Swapping loop residues in a nanobody against a DUF6455 protein

The target is a DUF6455 domain-containing protein from Roseobacteraceae, possibly a single domain of it: MHDLDKLKRHAALFDEMAQLQDVDLEQAMLDGHLSIPDLDDAVLRCANCKEPRACAVWQAQQSVPVIQPPAYCQNQELFTELKEG

The starting binder is a nanobody of 124 residues: QVQLQESGGGLVQPGGSLRLSCAASGRTFVSSSMGWFRQAPGKGREFVASIFFIGSATDYTDSVKGRFTISRDNAKNTMYLQMNNLKPEDTATYYCARGRRGGGGYSPEDYEHWGQGTQVTVSS

Folding the sequences together gives this model.
Amino acid sequence: MHDLDKLKRHAALFDEMAQLQDVDLEQAMLDGHLSIPDLDDAVLRCANCKEPRACAVWQAQQSVPVIQPPAYCQNQELFTELKEG
Amino acid sequence: QVQLQESGGGLVQPGGSLRLSCAASGRTFVSSSMGWFRQAPGKGREFVASIFFIGSATDYTDSVKGRFTISRDNAKNTMYLQMNNLKPEDTATYYCARGRRGGGGYSPEDYEHWGQGTQVTVSS
Repeated sequence: MHDLDKLKRHAALFDEMAQLQDVDLEQAMLDGHLSIPDLDDAVLRCANCKEPRACAVWQAQQSVPVIQPPAYCQNQELFTELKEG
Repeated sequence: QVQLQESGGGLVQPGGSLRLSCAASGRTFVSSSMGWFRQAPGKGREFVASIFFIGSATDYTDSVKGRFTISRDNAKNTMYLQMNNLKPEDTATYYCARGRRGGGGYSPEDYEHWGQGTQVTVSS
């Protein structure tokens, strides 16, 4: 598997997870609440997740907004911080 | 309503430098790539460079490697293409483009939003 393809896939999963929680990642970056290193770390945490298929299936079943990601999500803390910010 | 606006084109001598800018407005997805394409008269749009927003992963067509550098300023939502050691064959209209969520690559079909283009002319 091409490493860039894996990065893009997990970036898309992370992006959709944020959108399901009504978190606007691009706006958070423009407001200075989310840095590029924070995004890199978040996508790397997502890429180390052992449940990417379960994550994708769960996301497809949801209506917006959701309160929090599934328990296995490696970015729970980040999303909590962004929702409070 | 994503809008892309290029600037920075112009006329330069061979060996010269230009920096192109692409200001983006409207909401975008952080999982999208952005890219630069160029089009000479009578030809299709060809890939020049791309940057994947997360990870800052970049790619370039072989003919510009070592001479062009793509970058992004997130605070200004602006992408740049620094073009050094310009050659007459670099003469073209340069377009910035934004890919779909999780997308972006070497083909124009991978991109859903385009700017209007800025002219770069390298003449000896």

The site lies on the target's helices. It offers nonpolar side chains (Leu4, Leu7, Ala11, Ala12, Leu25, Met29, Ile36, Leu39, Val43 and Leu44), acidic ones (Asp15, Glu16, Glu26 and Asp40), a basic Lys8 and a polar Gln19. Residues are numbered sequentially along each chain, not by an antibody scheme.

Every structure and binding effect here is a model's prediction, not an experimental finding. Each step makes one or two swaps in the parent sequence, meaning the best design so far, and is compared with it. At the outset the parent is the starting nanobody, which has no reliably modelled position on the target.

What happens when p.Ser31Thr in the binder's CDR1 loop is paired with p.Tyr106Leu in CDR3? The pair comes out about level in the prediction, and the parent sequence stays. Threonine adds a methyl group while keeping serine's hydroxyl, and leucine trades an aromatic ring for a branched hydrocarbon. The binder's placement is uncertain both before and after, so neither swap can be tied to a contact.

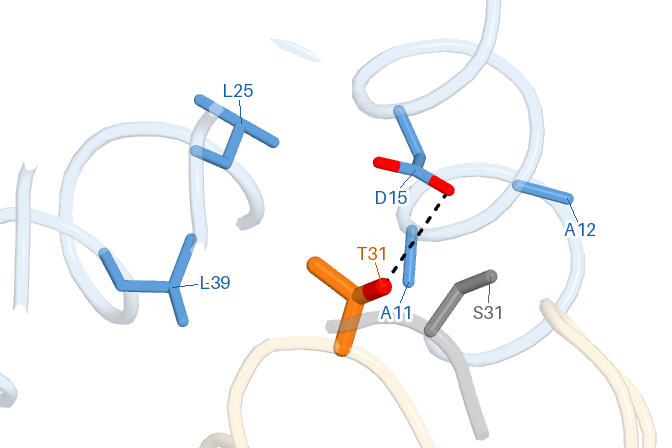
The p.Ser31Thr swap with target Ala11, Asp15 and Leu39; in close-ups the old side chain is gray, the new one orange and the target's residues blue. In every panel, a dashed line is a polar contact in that particular model; the text goes by what most predictions agree on, which may be fewer bonds.

How do p.Phe52Arg and p.Ser56Leu, both in CDR2, fare together? They come out behind in the prediction and are dropped. One replaces a hydrophobic ring with a positive charge, and the other makes a small polar residue larger and greasier. There is no dependable pose to show which is responsible.

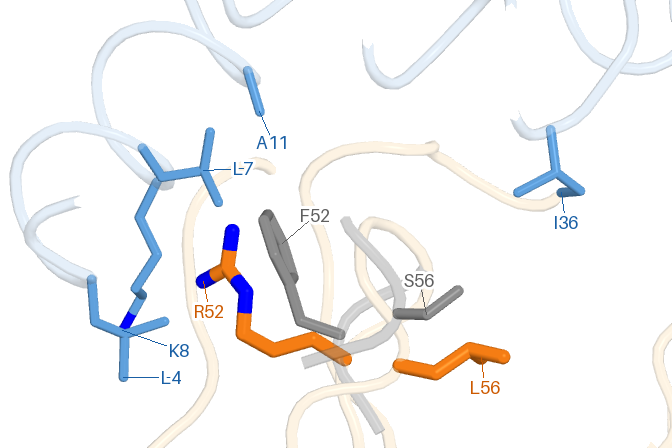
The p.Phe52Arg and p.Ser56Leu swaps with target Leu4, Leu7, Lys8, Ala11 and Ile36.

What about p.Phe29Tyr in CDR1 with p.Gly55Glu in CDR2? The prediction is roughly a tie, so neither is kept. This variant does settle enough for contacts to be read. The binder's Tyr29 grazes target Asp15, Gln19 and Glu26, and its Glu55 makes a backbone hydrogen bond to target Asp40. That bond needs no particular side chain, and placing one acid near another may offset whatever it brings.

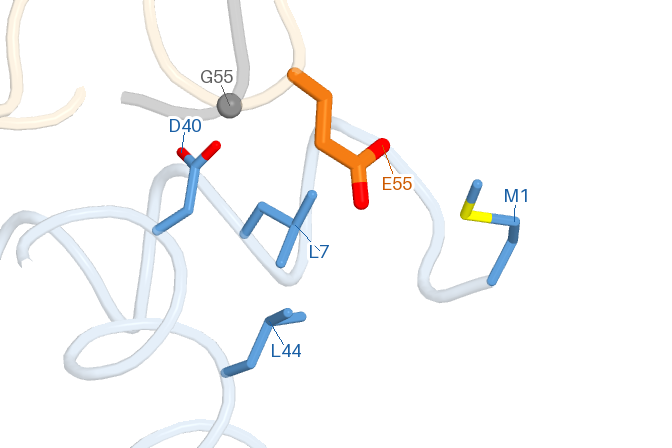
The p.Gly55Glu swap with target Met1, Leu7, Asp40 and Leu44.

What does p.Thr28Asn do on its own? This CDR1 swap falls behind in the prediction and is discarded. It exchanges a branched, hydroxyl-bearing side chain for an amide, which might alter the loop's preferred shape. With neither version placed reliably, contacts offer no explanation.

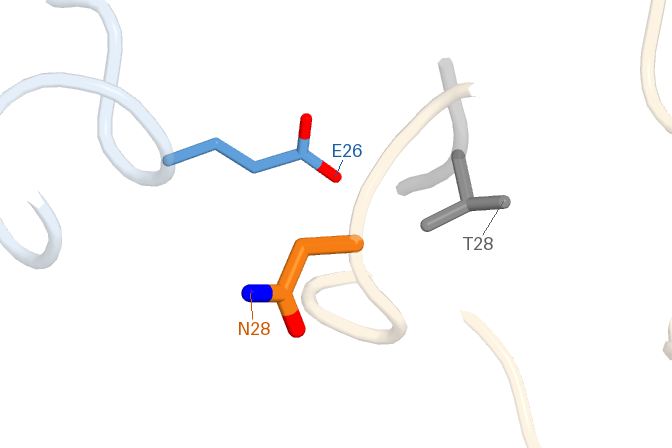
The p.Thr28Asn swap with target Glu26, the old binder laid onto the new pose.

How does CDR2 respond to p.Phe52Gln? In the prediction it comes out behind, leaving the parent sequence in place. Glutamine is flexible and polar where phenylalanine is flat and hydrophobic. The pose remains unresolved, but because this swap stands alone, the loss can be assigned to position 52.

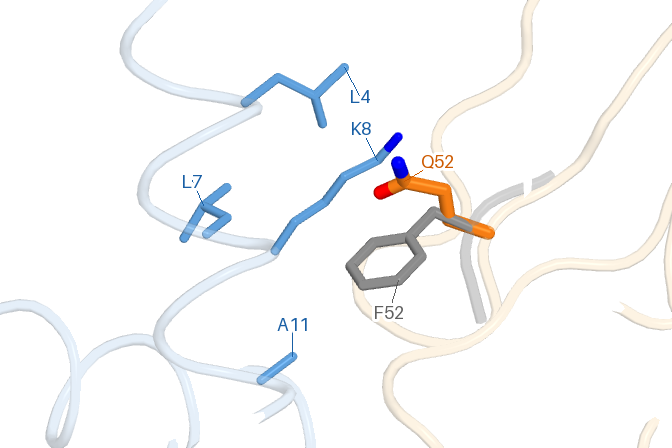
The p.Phe52Gln swap with target Leu4, Leu7, Lys8 and Ala11.

And p.Phe52Leu at the same position? It comes out about even in the prediction and is not adopted. Leucine gives up the ring but stays hydrophobic, so the contrast with glutamine suggests that nonpolar character matters here. That is a tentative reading, since this variant also lacks a trustworthy pose.

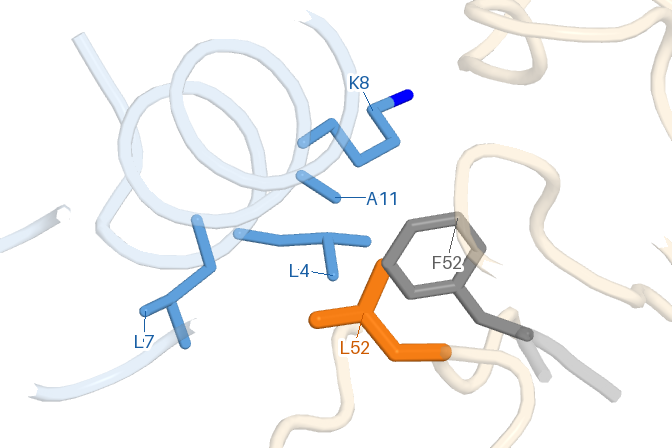
The p.Phe52Leu swap with target Leu4, Leu7, Lys8 and Ala11.

What is the effect of p.Ser31Glu in CDR1? The variant trails the parent sequence in the prediction and is set aside. A small neutral side chain becomes a longer, negative one. The site's several acids could make that unwelcome, although no settled pose demonstrates a repulsion.

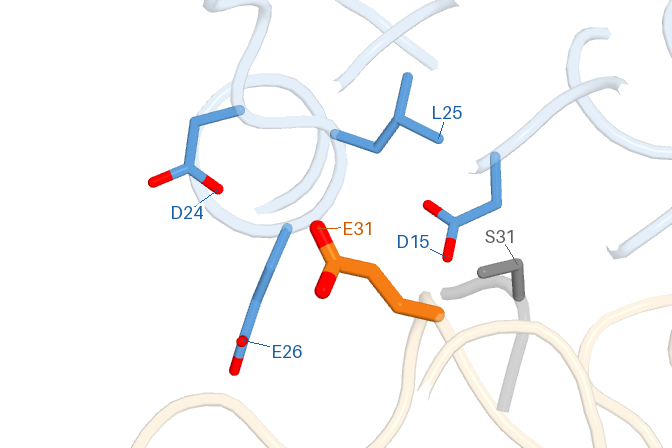
The p.Ser31Glu swap with target Asp15, Asp24, Leu25 and Glu26, the old binder laid onto the new pose.

Where does p.Phe53Arg leave the design? It ends up behind in the prediction, so the binder keeps Phe53. Arginine is costly to bury without an acidic partner, whereas phenylalanine readily lies against nonpolar surface. That could account for the result in CDR2, but the binder's position is too uncertain to confirm it.

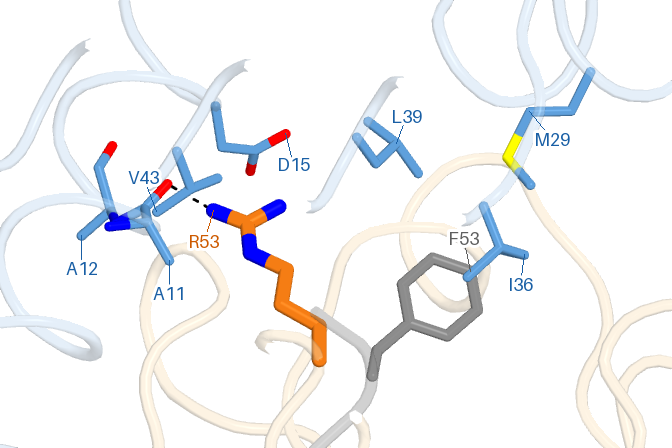
The p.Phe53Arg swap with target Met29, Ile36, Leu39 and Val43.

What comes of combining p.Phe29Lys with p.Phe52Tyr? The combination comes out behind in the prediction and goes no further. CDR1 loses a ring and gains a charge, while the CDR2 ring acquires a hydroxyl. Both become more polar, and without a reliable pose their effects cannot be separated.

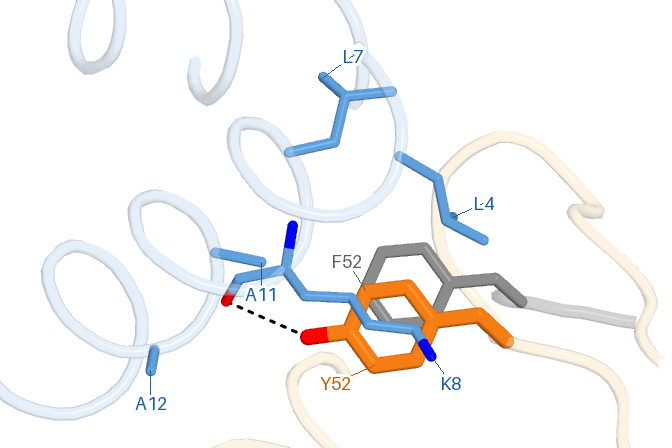
The p.Phe52Tyr swap with target Leu4, Leu7, Lys8, Ala11 and Ala12.

How about p.Ser31Arg together with p.Phe53Asp? The prediction puts this pair behind, and both are dropped. Again no firm contacts can be read. Binder position 53 has now carried a charge of each sign in a losing design, which fits a preference for an uncharged residue, though the arginine at 31 may share the blame.

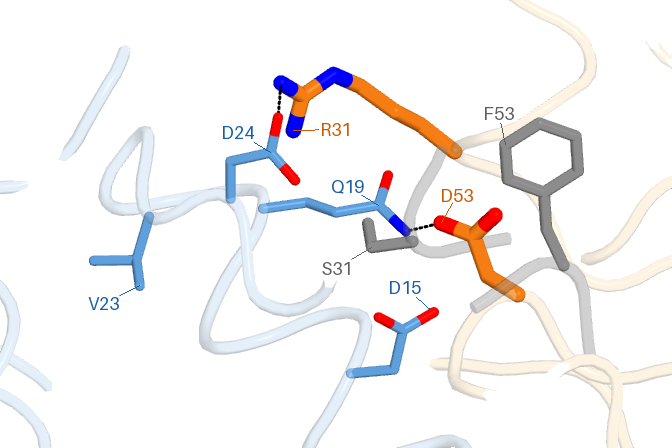
The p.Ser31Arg and p.Phe53Asp swaps with target Asp15, Gln19, Val23 and Asp24, the old binder laid onto the new pose.

What does p.Arg101His do in CDR3? It comes out behind in the prediction, and Arg101 stays. Histidine is shorter than arginine and mostly uncharged at neutral pH. Giving up reach and positive charge could matter against an acidic site, but neither version docks clearly enough to reveal a partner.

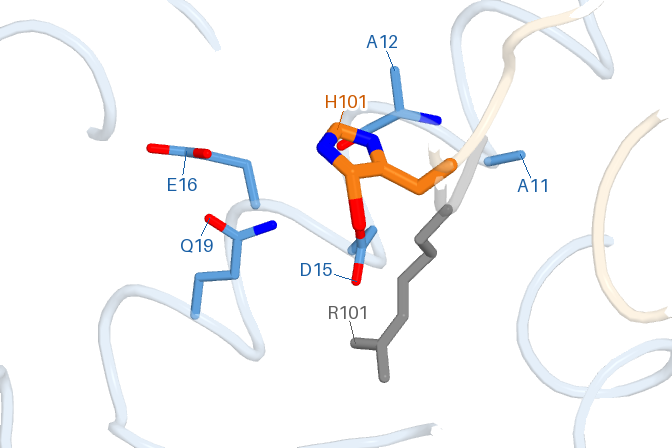
The p.Arg101His swap with target Ala12, Asp15, Glu16 and Gln19, the old binder laid onto the new pose.

How does p.Phe29Tyr fare by itself? The prediction hardly moves, and the parent sequence is unchanged. The extra hydroxyl leaves the binder without a settled position. This suggests that the readable pose seen earlier, when the swap accompanied p.Gly55Glu, depended on the change at position 55.

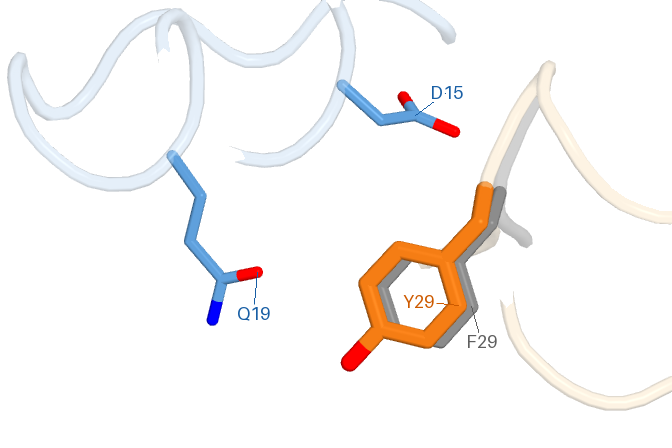
The p.Phe29Tyr swap with target Asp15 and Gln19.

What happens with p.Gly55Leu in CDR2? It comes out far ahead in the prediction and becomes the parent sequence. Where the glycine version had no reliable pose, the binder's Leu55 rests against target Leu7, Asp40 and Leu44 and makes a backbone hydrogen bond to Asp40.

Glutamate at this position made a backbone bond to the same residue without a gain, so the side chain is the likely difference. Leucine can bury hydrocarbon against the target's leucines, which glycine cannot do and glutamate does poorly. The modelled pose also places binder Phe52 and Phe53 on largely nonpolar surface, which fits the earlier losses with polar replacements.

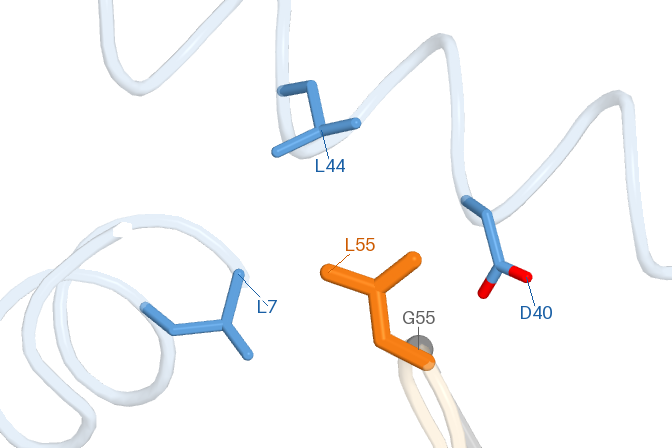
The p.Gly55Leu swap with target Leu7, Asp40 and Leu44.

With Leu55 in place, what do p.Phe53Tyr in CDR2 and p.Gly104Ile in CDR3 do? They come out about level in the prediction and are not carried forward. The binder's Phe53 lies against target Met29, Ile36 and Leu39, while Tyr53 keeps Met29 and Leu39 but loses Ile36. Binder Ile104 retains glycine's backbone hydrogen bond to target Lys8 and adds packing against Lys8 and Arg9.

Elsewhere, binder Val30 gains a backbone hydrogen bond to target Glu26, and the framework residue Asn74 loses touch with target Ile36. The gains and losses may simply cancel.

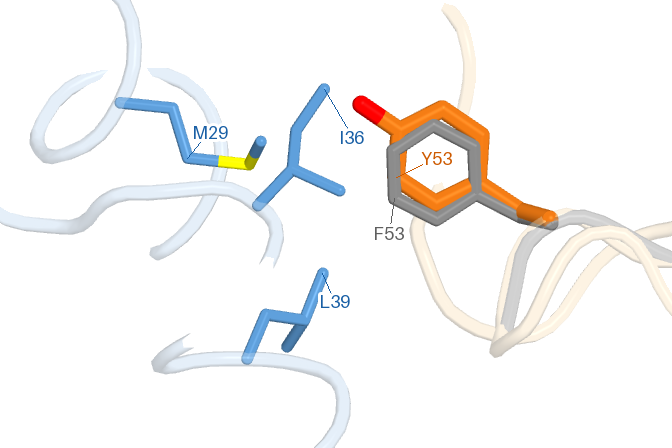
The p.Phe53Tyr swap with target Met29, Ile36 and Leu39.

What follows from p.Phe29Tyr in CDR1 alongside p.Gly102Arg in CDR3? This pair comes out ahead in the prediction, and both swaps join Leu55 in the parent sequence. The binder's Gly102 has no steady contact, but Arg102 forms salt bridges with target Asp15 and Glu16, hydrogen bonds to Gln19 and lies against Ala12 and Glu16. A long side chain with a positive tip suits this acidic stretch of helix.

Binder position 29 stays marginal, trading a light touch on target Asp15 for one on Glu26. Nearby, binder Val30 gains a backbone hydrogen bond to Glu26 and loses its packing on Asp15, while Ser31 gives up its contact with Ala11 and its hydrogen bond to Asp15. Arg102 is the likelier source of the gain, since p.Phe29Tyr alone made little difference earlier, but the arginine is never tried separately.

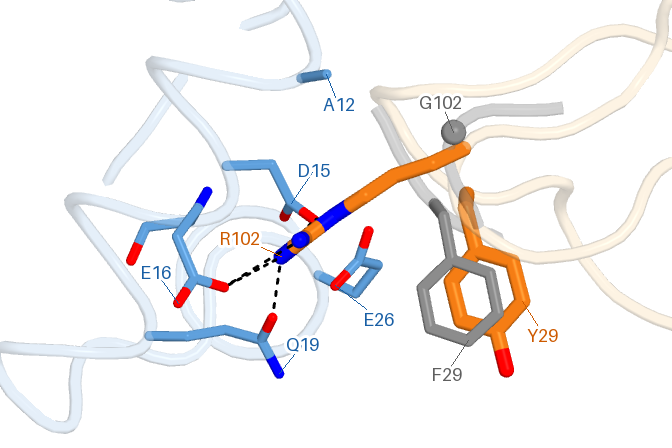
The p.Gly102Arg and p.Phe29Tyr swaps with target Ala12, Asp15, Glu16, Gln19 and Glu26.

How does this parent sequence respond to p.Phe52Tyr with p.Arg101Glu? The variant falls far behind in the prediction and is discarded. The binder's Phe52 nestles among target Leu4, Leu7, Lys8 and Ala11, whereas Tyr52 holds only Lys8. Binder Arg101 has a salt bridge with target Asp15 and rests on Gln19, but Glu101 merely brushes Ala12.

The pose shifts as well. Binder Val30 moves its backbone hydrogen bond from target Glu26 to Asp15, Ser31 slides from Asp15 to Ala11 and Ala12, and Phe53 loses Ile36. Reversing a charge beside target acids is a plausible cause, consistent with the histidine result, but so is adding a hydroxyl among nonpolar residues.

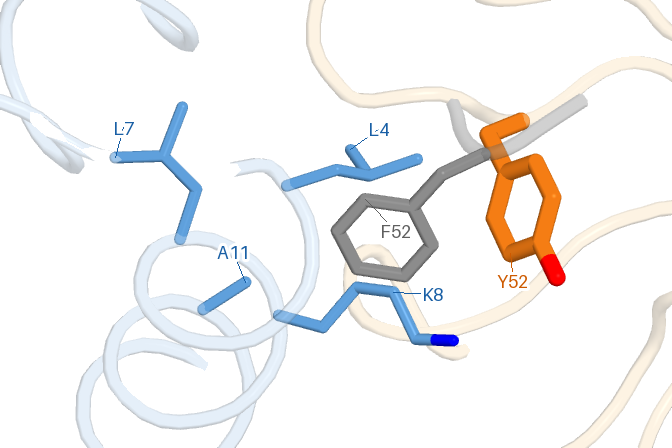
The p.Phe52Tyr swap with target Leu4, Leu7, Lys8 and Ala11.

What does p.Phe52Leu do in the current background? It comes out far behind in the prediction, so Phe52 remains. The binder's Leu52 still meets target Leu4, Leu7 and Lys8 but no longer reaches Ala11, and its neighbor Ile54 loses target Leu7. A new salt bridge from binder Arg27 to target Glu26 and a hydrogen bond from Ser31 to Asp15 do not compensate.

The same swap was neutral in the starting nanobody. Probably the ring's size and shape count for more once the loop is seated, and being hydrophobic is no longer enough.

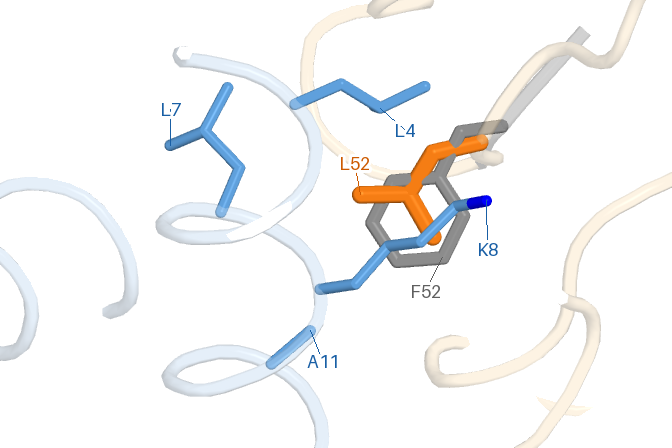
The p.Phe52Leu swap with target Leu4, Leu7, Lys8 and Ala11.

What about p.Ile54Leu, also in CDR2? The prediction places it far behind, and it is dropped. The binder's Ile54 fits against target Leu7, Leu39 and Val43. Leu54 keeps Leu39 and Val43 but exchanges Leu7 for Ala11, while binder Ser31 picks up a hydrogen bond to target Asp15.

The two side chains are isomers, with isoleucine branching closer to the backbone. The result therefore points to shape, although so modest a change in contacts does not fully explain so large a loss.

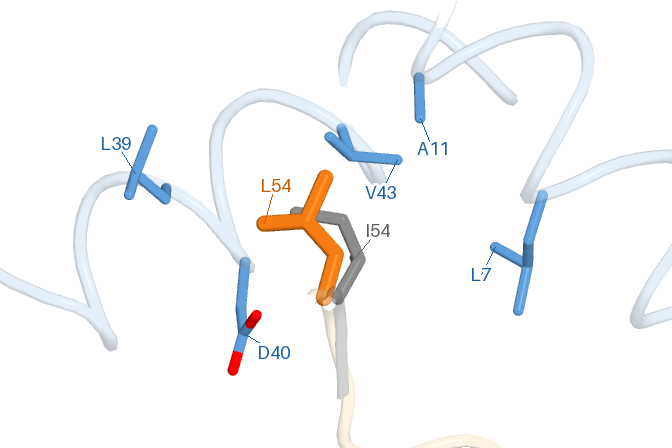
The p.Ile54Leu swap with target Leu7, Ala11, Leu39 and Val43.

How do p.Phe52Gln and p.Ile54Trp fare as a pair? They come out behind in the prediction, and the parent sequence stands. The binder's Gln52 only skims target Leu4 and Lys8. Its Trp54 keeps Leu7, Leu39 and Val43 and spreads onto Leu4, Lys8 and Ala11, surface that Phe52 used to cover. Binder Arg27 again gains a salt bridge to target Glu26, and Ser31 a hydrogen bond to Asp15.

The large ring may partly make up for the missing phenylalanine. Since glutamine at 52 also lost ground alone, this step cannot show whether tryptophan helps or harms.

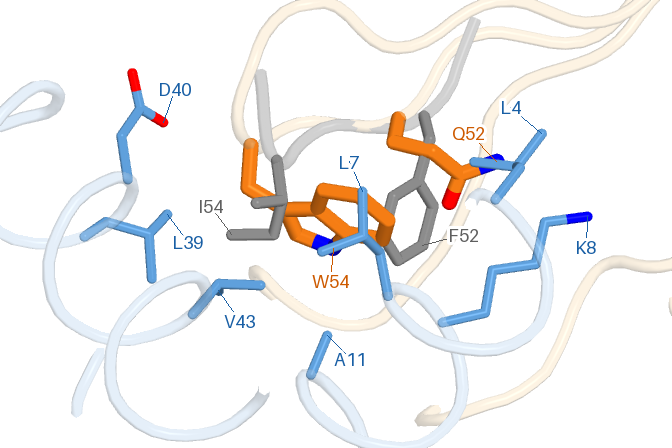
The p.Ile54Trp and p.Phe52Gln swaps with target Leu4, Leu7, Lys8, Ala11, Leu39 and Val43.

The best design overall carries p.Phe29Tyr, p.Gly55Leu and p.Gly102Arg. It comes out far ahead of the starting nanobody in the prediction, with a confidently modelled interface.

Its sequence is: QVQLQESGGGLVQPGGSLRLSCAASGRTYVSSSMGWFRQAPGKGREFVASIFFILSATDYTDSVKGRFTISRDNAKNTMYLQMNNLKPEDTATYYCARGRRRGGGYSPEDYEHWGQGTQVTVSS

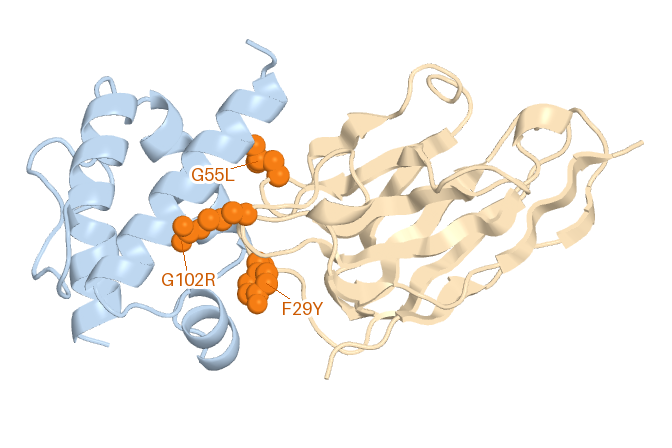
The whole final complex, with the target in pale blue, the binder in pale orange and the side chains that differ from the start as orange spheres.

For this target, the predictions favor a closely fitted hydrophobic run in the binder's CDR2. That means phenylalanine at 52 against target Leu4, Leu7, Lys8 and Ala11, an uncharged ring at 53 against Met29, Ile36 and Leu39, and isoleucine at 54 against Leu7, Leu39 and Val43. Leucine at 55, reaching target Leu7 and Leu44 while its backbone bonds to Asp40, brings the clearest predicted gain.

In CDR3 they favor long, positive side chains, with Arg101 paired to target Asp15 and Arg102 to Asp15 and Glu16. Around these, binder Val30 contacts target Leu25, Glu26 and Leu39, a small neutral Ser31 sits by Asp15, and Asp59 and Asn74 rest on Leu4 and Ile36 respectively. Of those supporting positions, only 31 is varied.

The predictions argue against polar or smaller residues at binder position 52, charge at 53, leucine at 54, an acid at 31 and loss of the positive charge at 101. Extra polar contacts from CDR1 do not rescue designs in which the CDR2 packing has been disturbed.